Q: How does a helical binder cover exposed, partly nonpolar strands while also satisfying the charges and backbone groups of the loops beside them? That is the problem at this site on a MoaD/ThiS family protein from Nitrospirota.

The target is: MSFICGKGNGNPMVTITLMGQLQTTDGERDLACEISEPISVRQLIQRQGECLRAVLDLMRQKKLLVTVNKRIASEDTRIQDGDAIKLVAHDGMGGSGLAPTL

The starting minibinder, 81 residues long, is: SRELLPPYFFILKDYPDLLREAKREARRAGSERSLLRIMLRFIRKGRRREIKAGPSPSRQNIIDFASYLEEVAENELRELN

A: It begins with two helices at the interface. Helix 4 lies against the target's strands and its K70, R71 and I72 loop, while helix 1 reaches target L65, I72 and H90 through G92. All structures and outcomes here are model predictions, not experimental results.

Q: Binder E71 packs against target K70 and forms a salt bridge with it. What does E71D do?

A: It is computed to be unfavorable. Aspartate keeps the salt bridge but loses the packing, and binder E3 and L4 lose contacts as the pose shifts. Reach seems to matter alongside charge.

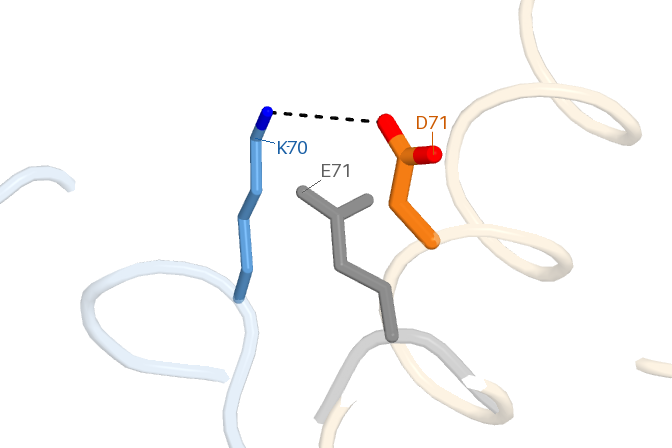
E71D beside target K70, with the old side chain gray, the new one orange and the target blue. Each close-up shows one of several predicted models, with close polar atoms joined by dashes; the text counts only contacts that most of the models share.

Q: Binder E76 rests on target R71 and I72, with a salt bridge to the first and a hydrogen bond to the second's backbone. How does E76Q fare?

A: This too is computed to be unfavorable. Glutamine only grazes both residues, suggesting that the negative charge helps hold this side chain in place.

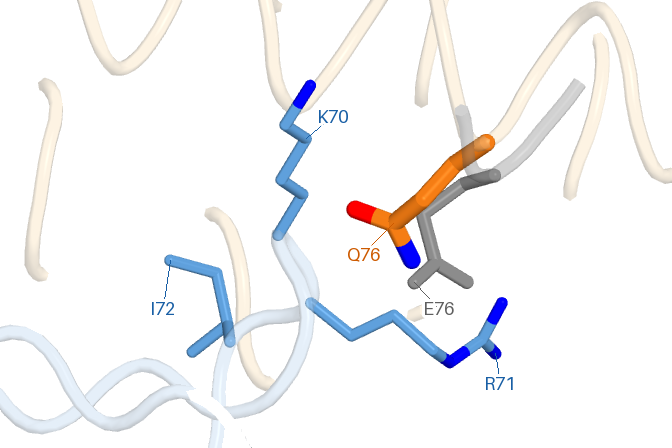
E76Q with target K70, R71 and I72.

Q: Binder N75 hydrogen-bonds to the backbone of target K70. What about N75R?

A: The mutation is computed to be strongly unfavorable, and the binder cannot be placed reliably. Arginine may be too long for that close backbone contact.

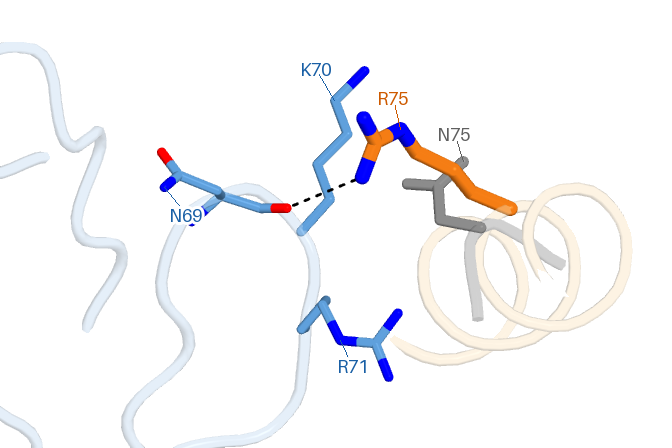
N75R with target N69, K70 and R71.

Q: Back at binder E76, which holds target R71 and I72, what if E76D keeps the charge?

A: The shorter acid is computed to be unfavorable. No dependable pose emerges, so insufficient reach is only a plausible explanation.

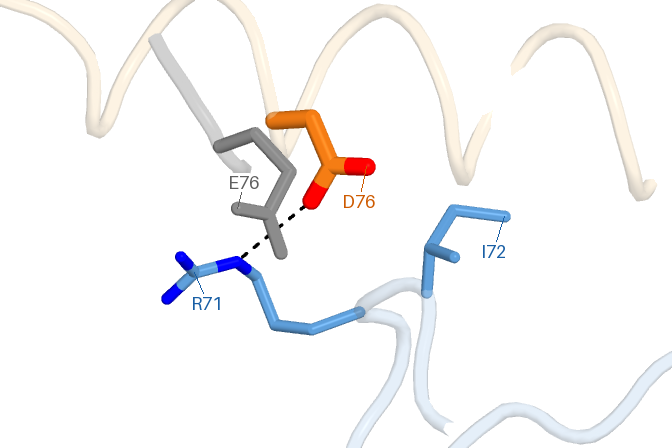
E76D with target R71 and I72.

Q: In helix 1, binder P7 sits against target H90. What happens with P7N?

A: Asparagine is computed to be unfavorable, with an uncertain pose. A polar amide may be a poor substitute for proline's nonpolar ring.

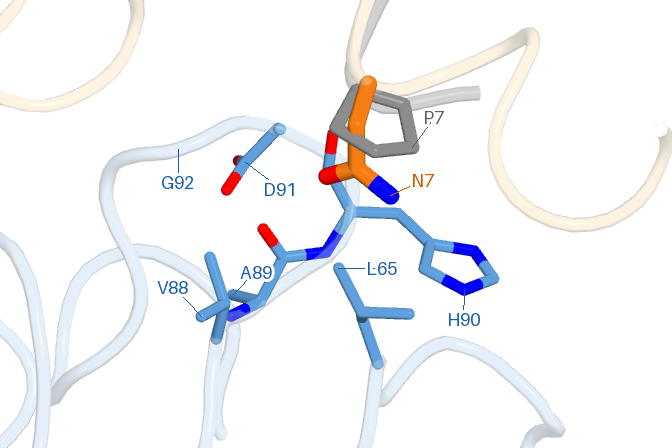
P7N laid onto the earlier design's pose, near target L65, V88 and H90.

Q: And P7T, at that same contact with target H90?

A: Threonine is computed to be strongly unfavorable, again without a trustworthy pose. Losing the ring's packing could explain both results, though not the difference between them.

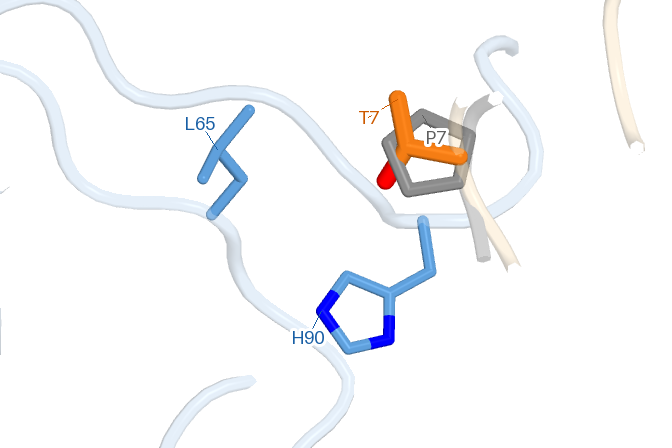
P7T laid onto the earlier design's pose, near target L65 and H90.

Q: Binder N61, in helix 4, just brushes target G20 and G92. Does N61Q matter?

A: It is computed to be neutral, so the start remains the current lead. Glutamine hydrogen-bonds to target Q21 and packs against Q21 and M93. The cost of ordering a longer side chain may offset those contacts.

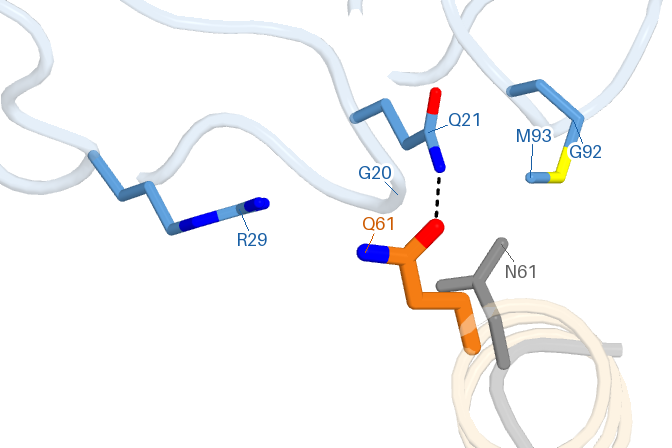
N61Q with target G20, Q21, G92 and M93.

Q: Binder F10, in helix 1, lies against target D91 and G92. What comes of F10Y?

A: This design is computed to be favorable and becomes the current lead. Tyrosine packs against target H90 and D91. In the shifted pose, binder P7 gains target L65, while binder F65 leaves target G92. A ring bearing a hydroxyl may suit this polar loop better, although no new hydrogen bond appears.

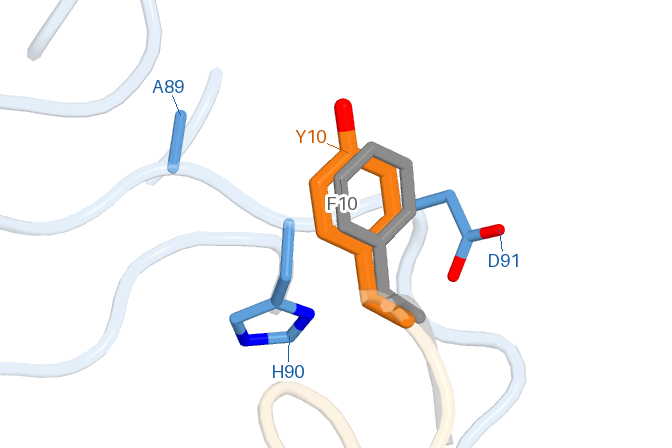
F10Y near target A89, H90 and D91, with the old binder laid onto the new pose.

Q: Binder V72, in helix 4, leans on target K70. How does V72Q compare?

A: It is computed to be strongly unfavorable, leaving the binder's placement unresolved. Valine probably supports the lysine's hydrocarbon stem in a way that a longer, polar side chain cannot.

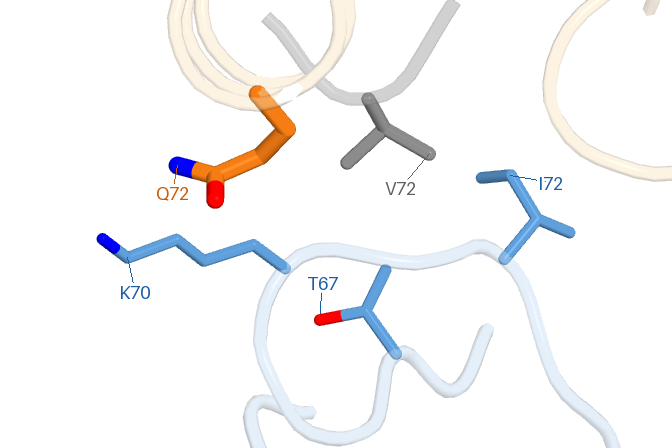
V72Q with target T67, K70 and I72.

Q: On the same helix, binder F65 now touches target G20, V88 and A89. What about F65M?

A: Methionine is computed to be favorable and joins F10Y in the current lead. It contacts target M19, G20 and V88. As the pose adjusts, binder N61, I62 and V72 gain target R29, G20 and I72, respectively. A flexible nonpolar chain may let the helix settle against the strands better than a rigid ring does.

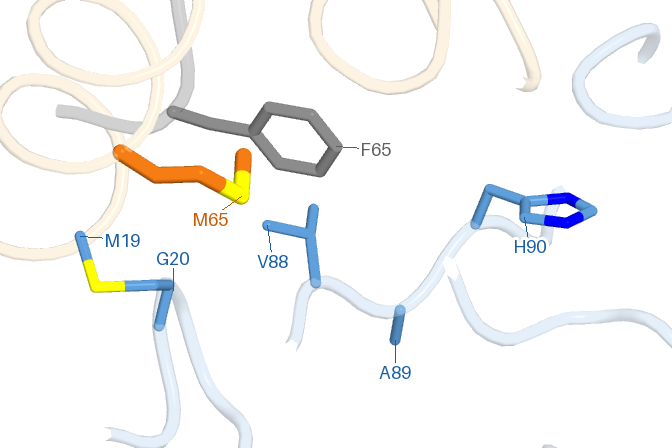
F65M with target M19, G20, V88 and A89.

Q: Binder A29 is in a loop with no persistent target contact. What does A29E change?

A: The effect is computed to be neutral, and the mutation is not kept. Glutamate finds no lasting partner either, which probably explains the result, although some helix 1 contacts rearrange.

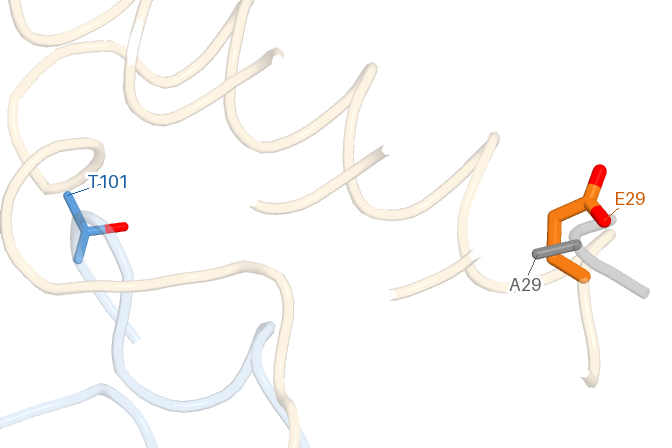
A29E with target T101.

Q: Binder E76 still pairs with target R71 and bonds to the I72 backbone. How does E76Q fare in the current lead?

A: Here it is computed to be strongly unfavorable. Glutamine retains the packing and the backbone hydrogen bond but lacks the salt bridge. Binder E79 also stops packing against target R71, and binder N61 and I62 leave target G20. Both glutamine designs point to a need for the charge.

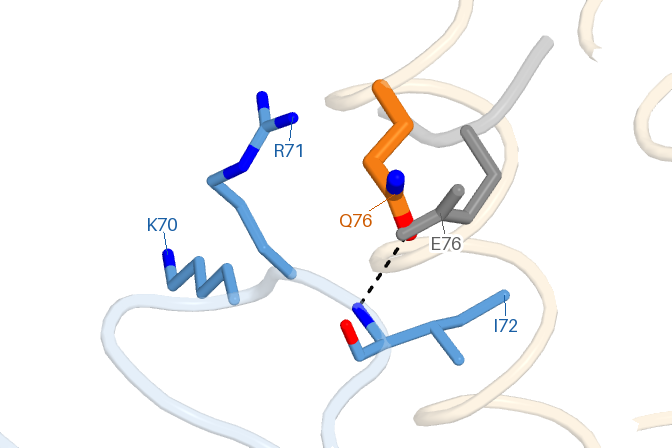
E76Q beside target K70, R71 and I72.

Q: Binder L4, in helix 1, now touches L98 and P100 near the target's C-terminus. What does L4A do?

A: Trimming it is computed to be neutral, and the current lead keeps leucine. Alanine makes no consistent contact, so leucine's packing probably contributes little.

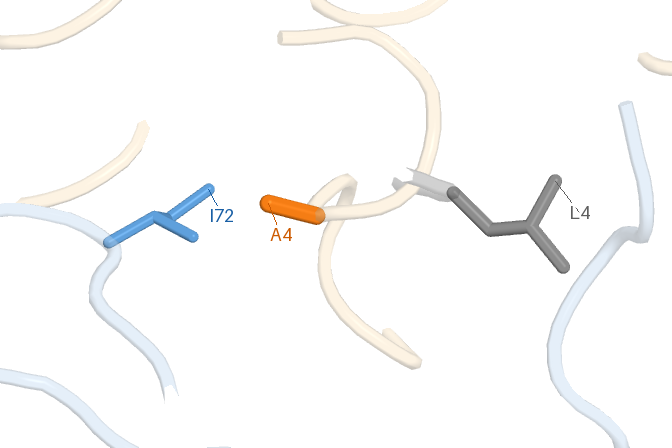
L4A near target I72, with the old binder laid onto the new pose.

Q: What about E76D in this background, where binder E76 engages both target R71 and I72?

A: Once more, aspartate is computed to be unfavorable. It keeps the salt bridge to R71 and packs against I72, but the backbone hydrogen bond is gone, as is binder E79's salt bridge to target R71. Together, the variants suggest that this position needs both glutamate's charge and its length.

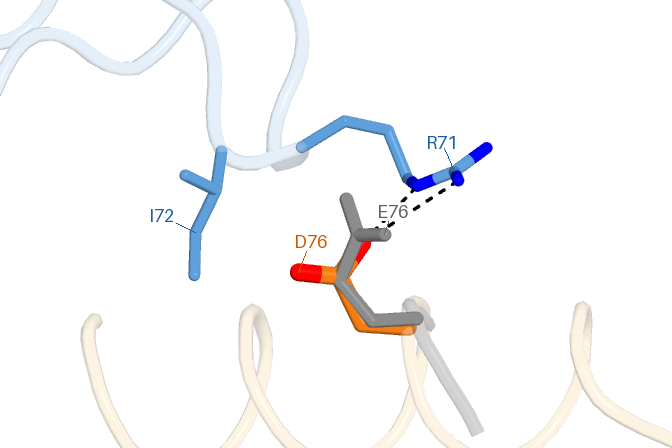
E76D beside target R71 and I72.

Q: Binder P7 now rests against target L65 and H90. What follows from P7Y?

A: The design is computed to be neutral, so proline stays. Tyrosine spreads across target K63 through L65 and V88 through H90, hydrogen-bonding to the backbone of L64 and L65. However, binder N61, I62 and M65 each lose a contact, so gains on helix 1 may be paid for on helix 4. Unlike asparagine and threonine, tyrosine offers a ring for packing, which may be why it is tolerated.

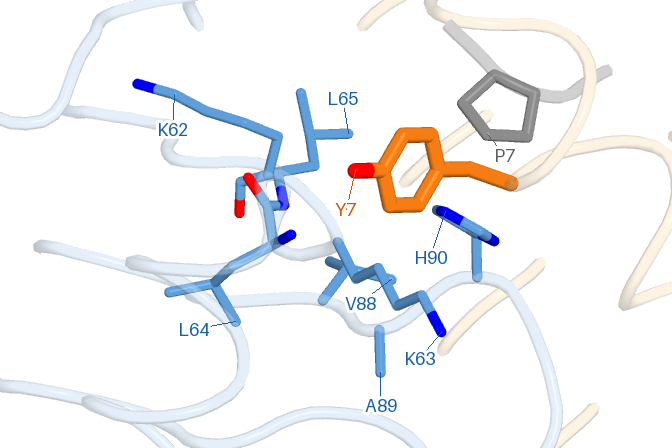
P7Y near target K63, L64, L65, V88 and H90, with the old binder laid onto the new pose.

Q: Its neighbor, binder Y8, has no stable contact with the target. How does Y8V turn out?

A: Valine is computed to be favorable and is carried into the current lead. It makes no steady contact either. The pose shifts so that binder P7 trades target L65 for V88, binder Y10 leaves target H90, and binder N61 leaves target R29. These contacts do not explain the gain, though an indirect effect on how helix 1 sits is possible.

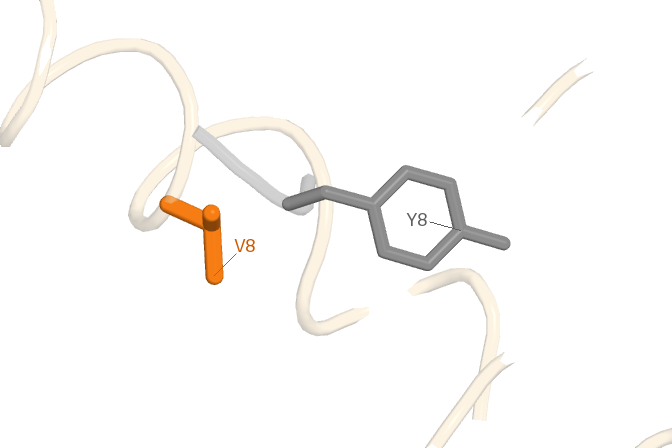
Y8V with the old binder laid onto the new pose and no target residue close enough to draw.

Q: Which design is best overall?

A: The one combining Y8V, F10Y and F65M. It is computed to be far more favorable than the start, and its interface is predicted with confidence.

Its sequence is: SRELLPPVFYILKDYPDLLREAKREARRAGSERSLLRIMLRFIRKGRRREIKAGPSPSRQNIIDMASYLEEVAENELRELN

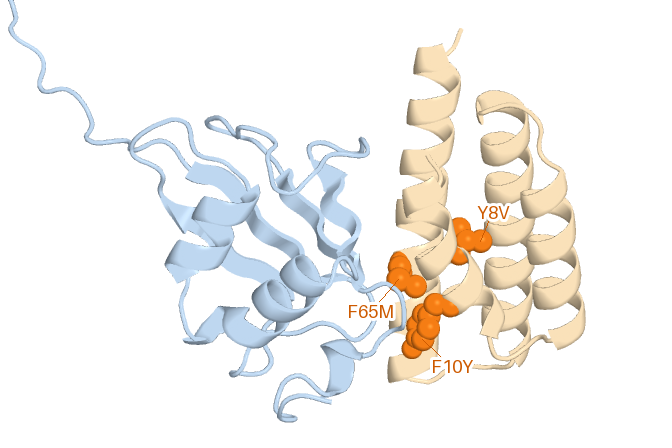
The whole final complex, with the target pale blue, the binder pale orange and the Y8V, F10Y and F65M side chains as orange spheres.

Q: What does this target want from a binder?

A: The predictions favor a helix 4 closely matched to the target's K70, R71 and I72 loop: glutamates at binder positions 71 and 76, a compact nonpolar valine at 72, and asparagine at 75 for the backbone hydrogen bond. Binder E79 also pairs with target R71, and binder Y68 lies across the strands and hydrogen-bonds to target T67, though neither is varied here. At binder position 65, flexible methionine is preferred to phenylalanine against target V88.

On helix 1, they favor tyrosine at 10 beside target D91, valine over tyrosine at 8, and proline or tyrosine at 7 against target H90. They argue against shortening binder E71 or E76, neutralizing E76, placing glutamine at 72 or arginine at 75, and putting small polar residues at 7. Extra contacts alone, as with N61Q and P7Y, need not improve predicted binding.